Notes on an Fv against a DUF1310 family protein

The target is a DUF1310 family protein from Streptococcus cuniculi.

Target sequence: MCIIGALAGCGMNKENLTKEQQDRIVDEIIQNYTISSIQFTSFTKDRNTGSYYLKFTINDDEKLQTGLVFSHIEELDDVAYNIGLSPVENFAMLERKKGDMVQEKIDIRITYLGD

Starting Fv, VH and VL, each chain numbered sequentially from its first residue: VH: EVQLVQSGAEVKKPGASVKVSCKASGYDFTDSYMYWVRQAPGQGLEWIGEIRPYKGKANFNEKFKSRATLTVDTSTSTAYLELSSLRSEDTAVYYCARLPPNSYWGQGTLVTVSS VL: DIQMTQSPSSLSASVGDRVTITCKASQNVLKYVAWFQQKPGKAPKGLIYSASKLESGVPSRFSGSGSGTDFTLTISSLQPEDFATYYCQQLFFSRWTFGQGTKVEIK

Structure prediction before any mutation:
């Protein structure tokens, strides 16, 4: 088992993610989903593949844990094209219905990496 | 009865485009996500992208993002994959599929790219 | 992308044998692994989802187990119709990657 901060032999490095980048991810999520909270739990880079992994939990519900994969750090500046939450069956009931308004972020409890 | 029926085989020259259709029946097309997978001869399965028919928004494997387009026509319950700037390595069987649980796969569409 | 590594790449077995195929994910994918069967010239067919749950209509000789990074598909008593290639797939992270496949041949 790899431990956060232990790099040798694991191939995963802890990476920095700004609050602005995390906010942008929330902005994209709420275009498609209605949520009450999001807790960002890790952001790492796999040295073997070069991929970035961002993990978070929705609504404090362990069944609503998920992750996103990015090929390049720059995708975090363009995240609007990249958000569908998996596994799909767990998040389907949270999908925003046609005609519903996009919620405001002030109504969402956000726990940032490092908080 | 759930069915995913794909368009017929295609032969294309390098540099051309191909558009594969996938007609769904036996379920509410807007309730399920559709994803596209290809399989080159003698090779494994490779995810191309996904589309949410209700919202029409697609996500892509980075490898295909610049060349692939996913669309839907909800009035005919049909999904489309268009792949441009074809190369010989794009020769494959292309599948549309519905995710687990209750997964279903189209019969596949062979696209052959040759000079 | 998440690498899904299957073992073995191929195996030969007799009717009635217990067959075990493993799949290792490069990241913790919790329990969100599916297994598919593909016969030559045919589309894949879903067998298992969420590591251990059978899809509708799948024979009970198929079972799945595992969580985190290590997953197993088991066929308790191999039948002639089970000759096929089997794939695992992670469905936890975006970009749903497949294993390279395991070909099961009858001796």

The structures and the effects described here are all computed with a prediction model, not measured, and may not reflect real binding.

1. The first variant carries the substitution VL L91->T in CDR-L3, with the starting Fv as the reference. It is predicted to improve binding, and T91 is carried forward. Residue 91 itself changes little: leucine and threonine alike make only slight contact with target S86 and P87. The differences lie elsewhere. VH R52 gains hydrogen bonds to the backbones of target N32 and R96 and packs against E95, while VH Y33 loses its packing on V88 and VL W96 loses its packing on S86. Threonine is smaller and more polar than leucine, which may suit this lightly touched spot, but the local contacts do not explain the gain.

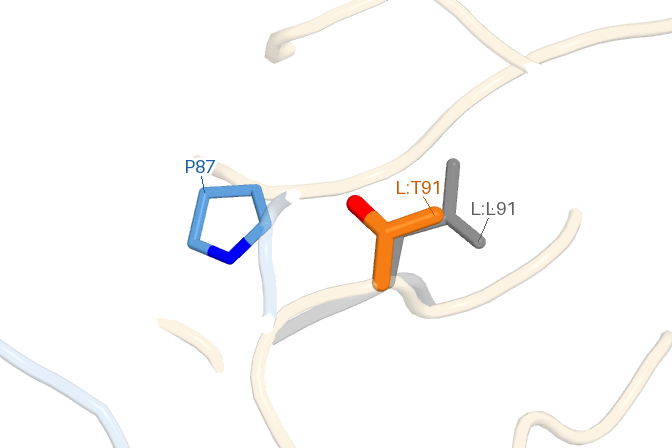
VL L91->T beside target P87, with the old side chain in gray, the new one in orange and the target residue in blue. Each close-up shows one of several predicted models, with close polar atoms joined by dashes; a bond that most other predictions lack is treated as absent in the text.

2. The next substitution is VH Y54->D in CDR-H2. This variant underperforms the reference in silico, so Y54 stays. In the reference, Y54 packs on target K97 and K98, and its side chain hydrogen-bonds to the backbone of G99. D54 keeps only faint contact with R96 and K98. An acidic side chain near lysines and arginine might look attractive on charge alone. The likely reading is that this charge does not make up for the loss of a large aromatic surface.

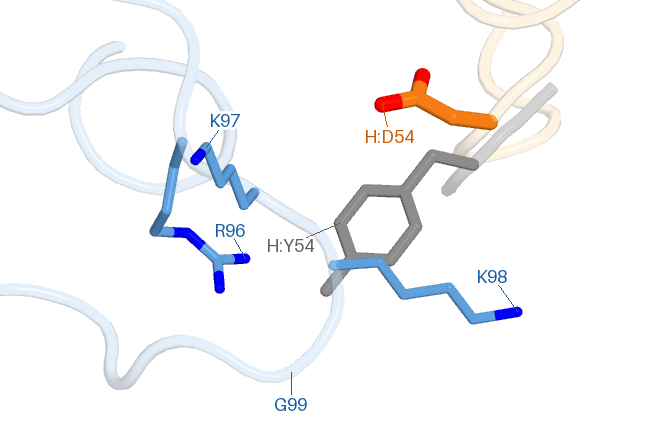
VH Y54->D with target R96, K97, K98 and G99.

3. VL S94->N is a substitution in CDR-L3, where residue 94 lies against the target strand around G67 to V69. It is predicted to be beneficial, and N94 joins the reference. Both side chains do the same work: a backbone-to-backbone hydrogen bond with G67, packing on L68, and a side-chain hydrogen bond to the backbone of V69. Nearby, the backbone of VL T91 gains a hydrogen bond to S86, while VL Y49 no longer packs on E89. Asparagine is larger than serine and still polar, so it can keep this pattern, but the contacts listed do not show why it should be better.

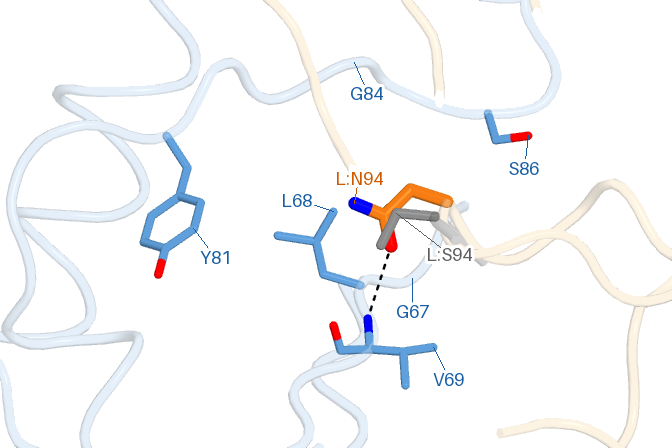
VL S94->N with target G67, L68, V69, Y81, G84 and S86.

4. This variant combines two VL substitutions, Y32->R in CDR-L1 and F93->Y in CDR-L3. It is predicted to diminish binding strongly, and neither change is kept. In the reference, Y32 packs on target P87 and hydrogen-bonds to N90, while F93 packs on Y53, K55, G67 and V69. In the variant, the model settles on no reliable placement for either new side chain, so their contacts cannot be read. Arginine replaces an aromatic ring with a flexible charged chain, and tyrosine adds a polar hydroxyl to a side chain that was purely hydrophobic. Either could be harmful, and this test does not separate them.

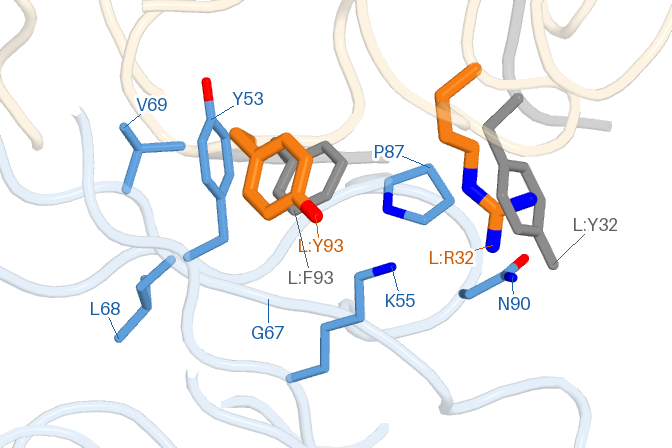
VL Y32->R and F93->Y with target Y53, K55, G67, L68, V69, P87 and N90.

5. Two VH substitutions come together here: K55->R in CDR-H2 and P101->A in CDR-H3. The pair outperforms the reference in silico, and both are carried forward. Residue 55 stays positively charged and close to target R96, a like-charge neighbor, before and after. P101 touches E89 only lightly, and A101 has no lasting contact with the target. Meanwhile VH L99, also in CDR-H3, gains packing on V88. Replacing proline with alanine may relax the loop enough to allow this, but the credit cannot be divided between the two changes.

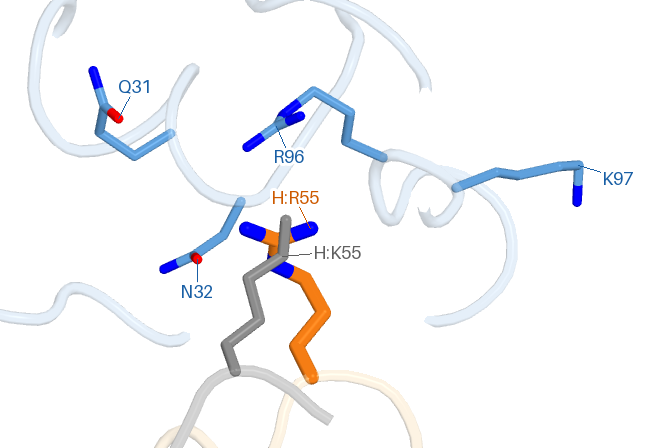
VH K55->R with target Q31, N32, R96 and K97.

6. VH Y54->W returns to the CDR-H2 position that faces the target's lysines. The substitution is predicted to be neutral, and the reference keeps Y54. The tyrosine packs on K98 and its side chain hydrogen-bonds to the backbone of K98. W54 gives up that hydrogen bond but packs more widely, on R96, K97 and K98. A plausible inference is that the broader aromatic contact offsets the lost polar one.

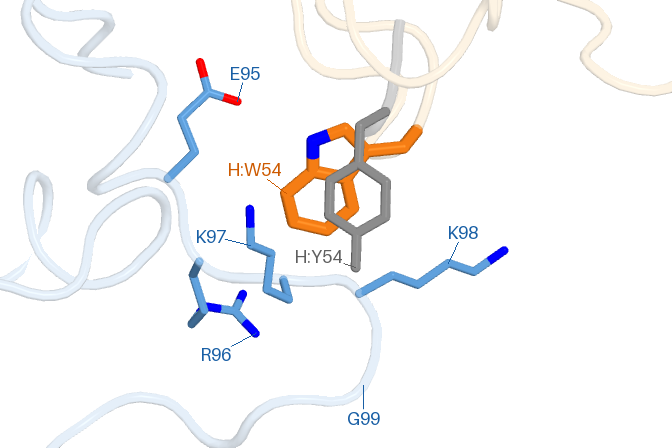
VH Y54->W with target E95, R96, K97, K98 and G99.

7. The variant R55->K/A58->T changes two VH residues in CDR-H2. Its predicted binding is essentially unchanged, and the reference stands. K55 sits near target R96 just as R55 does, with the same unfavorable pairing of like charges. At position 58, alanine and threonine both only graze N82. With one positive charge exchanged for another and a small side chain for a slightly larger one at the margin, a flat result is unsurprising.

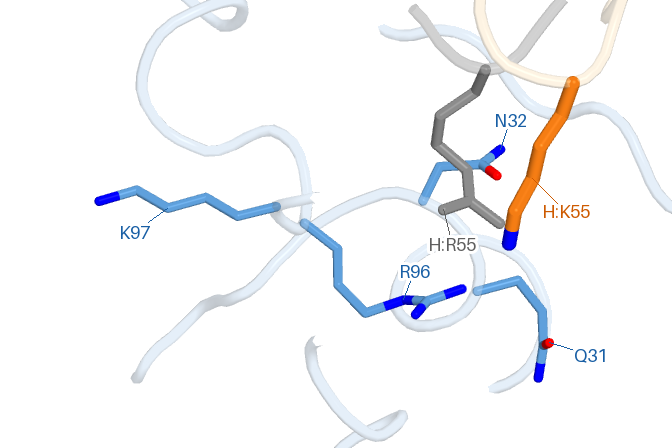
VH R55->K with target Q31, N32, R96 and K97.

8. VL Y32->V is a single substitution in CDR-L1. It is predicted to impair binding severely, so Y32 is retained. The tyrosine packs on target P87 and hydrogen-bonds to N90. V32 still packs on P87 but has no polar group in its side chain, and the bond to N90 disappears. The hydrophobic contact alone therefore seems insufficient here; the loss of the hydrogen bond and of the aromatic ring probably both matter.

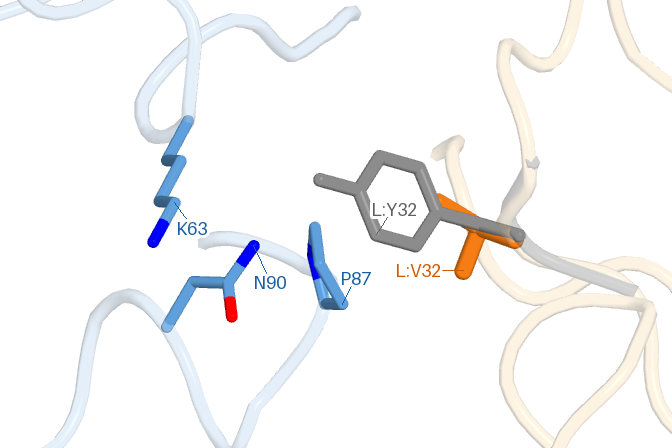
VL Y32->V with target K63, P87 and N90.

9. VL N94->I places a branched hydrophobic residue in CDR-L3. This variant falls far below the reference in silico and is set aside. N94 bonds to G67 backbone to backbone, packs on L68, and reaches the backbone of V69 with its side chain. I94 loses all three contacts and packs on G84 and S86 instead. Some neighbors adjust: VH N59 gains a hydrogen bond to the backbone of N82, but VH L99 no longer packs on V88. Isoleucine's side chain cannot hydrogen-bond, which likely contributes to the loss.

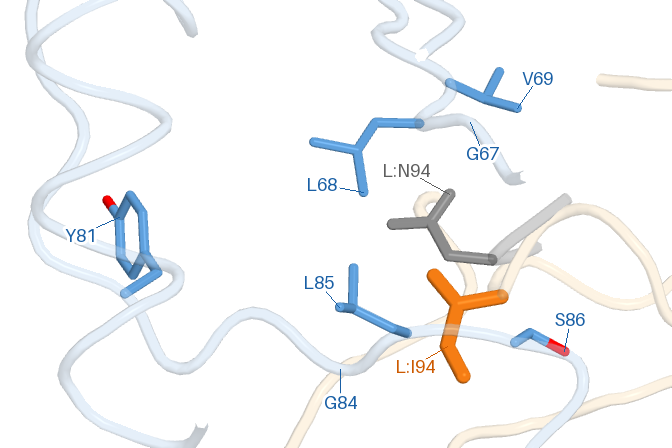
VL N94->I with target G67, L68, V69, Y81, G84, L85 and S86.

10. VH R55->K is tested alone in CDR-H2. It is predicted to be neutral, and R55 remains in the reference. K55 packs on target N32, a contact not seen with R55, and both residues sit near the like-charged R96. Lysine and arginine appear interchangeable here. Because A101 is present throughout, the result also suggests that arginine alone does not account for the gain seen when K55->R and P101->A were combined.

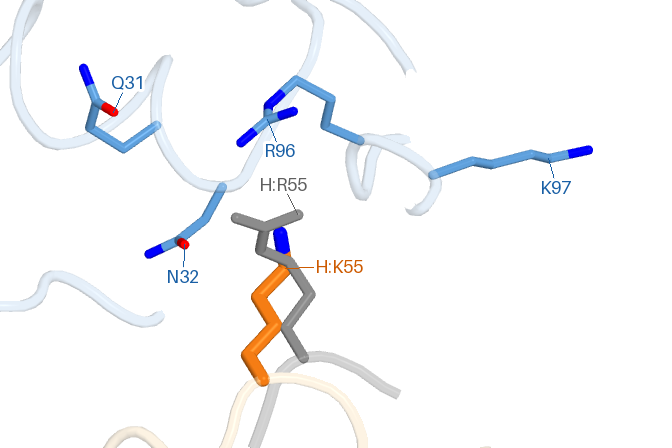
VH R55->K with target Q31, N32, R96 and K97.

11. VH Y54->F removes only the hydroxyl from the CDR-H2 tyrosine. Predicted binding holds level, and the reference is unchanged. F54 still packs on target K98 but loses the hydrogen bond to that residue's backbone, while VH R55 gains one to the backbone of Q31. The aromatic ring seems to matter more at position 54 than the hydroxyl does, although the new R55 bond may compensate in part.

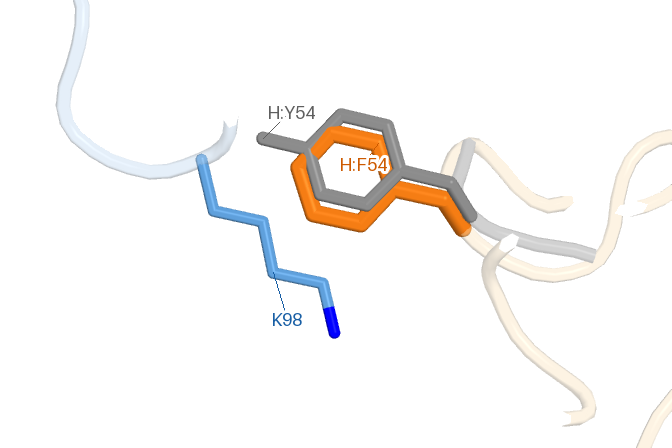
VH Y54->F with target K98, the old binder laid onto the new pose.

12. This variant pairs VH R52->Y in CDR-H2 with VL Y32->W in CDR-L1. It is predicted to be strongly deleterious, and both original residues stay. R52 brushes several target residues, among them N32, I83 and E95; Y52 touches fewer, and just as lightly. W32 packs on K63, P87 and N90 but lacks the hydrogen bond to N90 that Y32 makes. That missing bond is a plausible contributor, since extra aromatic surface does not rescue the variant, but the share due to R52->Y remains unknown.

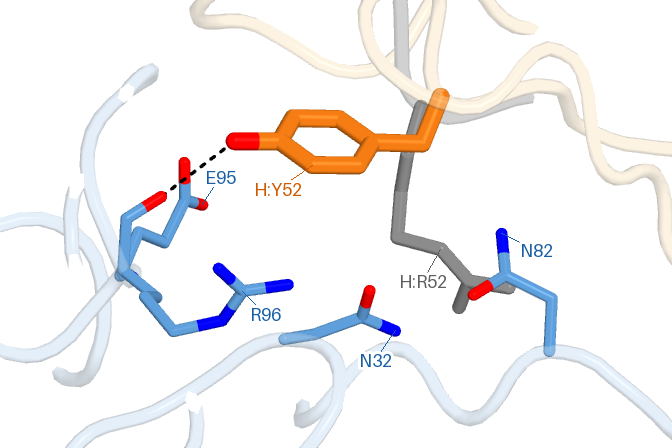
VH R52->Y with target N32, N82, E95 and R96, the old binder laid onto the new pose.

13. VL R95->L exchanges a charged CDR-L3 residue for a hydrophobic one. The variant is predicted to diminish binding, and R95 is kept. The arginine packs on target V69 and F70, hydrogen-bonds to S71 and forms a salt bridge with E75. L95 retains only the packing on V69. The likeliest reason is simple: leucine has no charge to pair with E75 and no polar group to bond with S71.

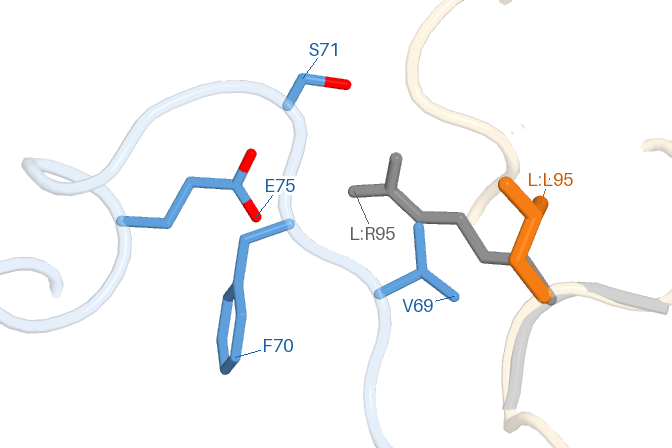
VL R95->L with target V69, F70, S71 and E75.

14. VL F92->T shortens a CDR-L3 side chain. It is predicted to impair binding greatly, so F92 stays. F92 packs on target Q65 and T66, and its backbone hydrogen-bonds to T66. T92 keeps the backbone bond but loses the packing. Further along the loop, N94 loses its backbone bond with G67 and W96 its hydrogen bond to S86. Threonine offers far less hydrophobic surface than phenylalanine, which probably leaves this stretch of the loop less well held.

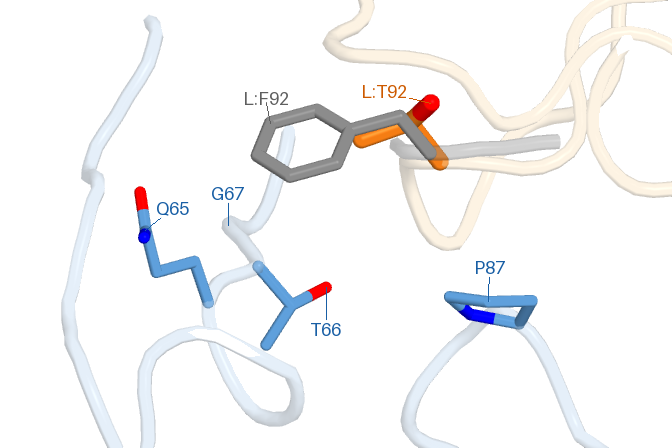
VL F92->T with target Q65, T66, G67 and P87.

15. VH A58->P is a substitution at the edge of CDR-H2. Its predicted effect is negligible, and A58 is retained. Alanine and proline each make only slight contact with target N82. Elsewhere, VH R55 gains a hydrogen bond to the backbone of Q31, with no visible benefit overall. A residue that contributes so little contact probably has little to lose when exchanged.

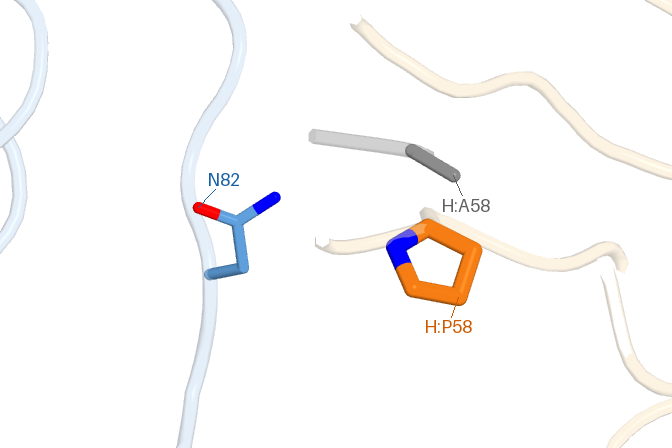
VH A58->P with target N82.

16. The variant VH Y54->L/VL F93->P alters CDR-H2 and CDR-L3 at once. It underperforms the reference by a wide margin in silico, and neither substitution is adopted. Y54 packs on target K98 and bonds to its backbone; F93 packs on Y53, K55, G67 and V69. Neither replacement has a dependable predicted position, so no new contacts can be assigned. Both changes remove an aromatic ring, a reasonable suspect, but their separate effects remain unknown.

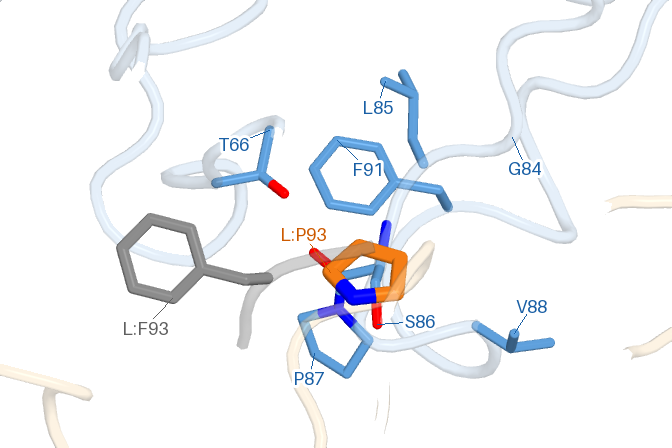
VL F93->P with target T66, G84, L85, S86, P87, V88 and F91, the variant laid onto the earlier design's pose.

The overall best is the variant from paragraph 5, which carries VL L91->T and S94->N with VH K55->R and P101->A. It is predicted to bind far better than the starting Fv.

Final Fv, VH and VL: VH: EVQLVQSGAEVKKPGASVKVSCKASGYDFTDSYMYWVRQAPGQGLEWIGEIRPYRGKANFNEKFKSRATLTVDTSTSTAYLELSSLRSEDTAVYYCARLPANSYWGQGTLVTVSS VL: DIQMTQSPSSLSASVGDRVTITCKASQNVLKYVAWFQQKPGKAPKGLIYSASKLESGVPSRFSGSGSGTDFTLTISSLQPEDFATYYCQQTFFNRWTFGQGTKVEIK

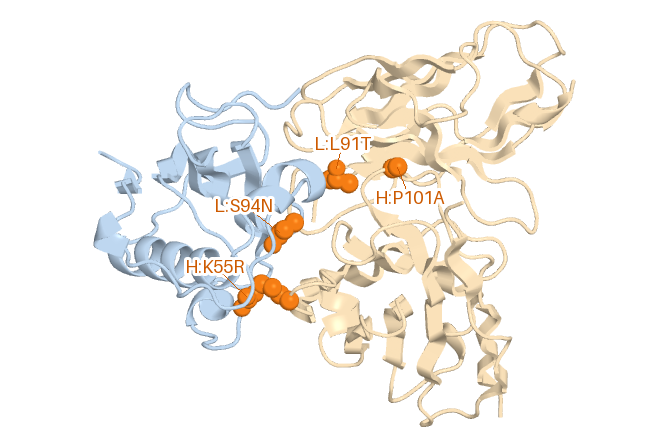
The whole final complex, target in pale blue and binder in pale orange, with the side chains that differ from the start as orange spheres.

What this target wants from a binder, as far as the predictions show, is first of all a well-fitted CDR-L3. Along target residues Q65 to V69, they favor a large aromatic at VL 92 and a polar residue at VL 94, where asparagine ranks above serine and isoleucine fails badly. At VL 95 they favor arginine over leucine, in keeping with the acidic E75 and polar S71 opposite. F93 packs well in the reference, but it was only ever changed alongside another residue, so its own importance is unproven.

At VL 32, tyrosine is the safe choice. Valine alone is strongly unfavorable, and arginine and tryptophan also fail, though each came with a second change. The common thread is the missing hydrogen bond to N90.

Near the basic stretch R96 to K98, VH 54 favors an aromatic: tyrosine, phenylalanine and tryptophan rank alike, while aspartate is worse despite its opposite charge. VH 55 accepts lysine or arginine, and VH 58 tolerates small changes. Threonine is preferred to leucine at VL 91, for reasons the contacts leave open, and alanine at VH 101 is supported only in combination with K55->R.

The predictions advise against trading the polar side chains at VL 32, 94 and 95 for purely hydrophobic ones, and against giving up the aromatic surface at VL 92.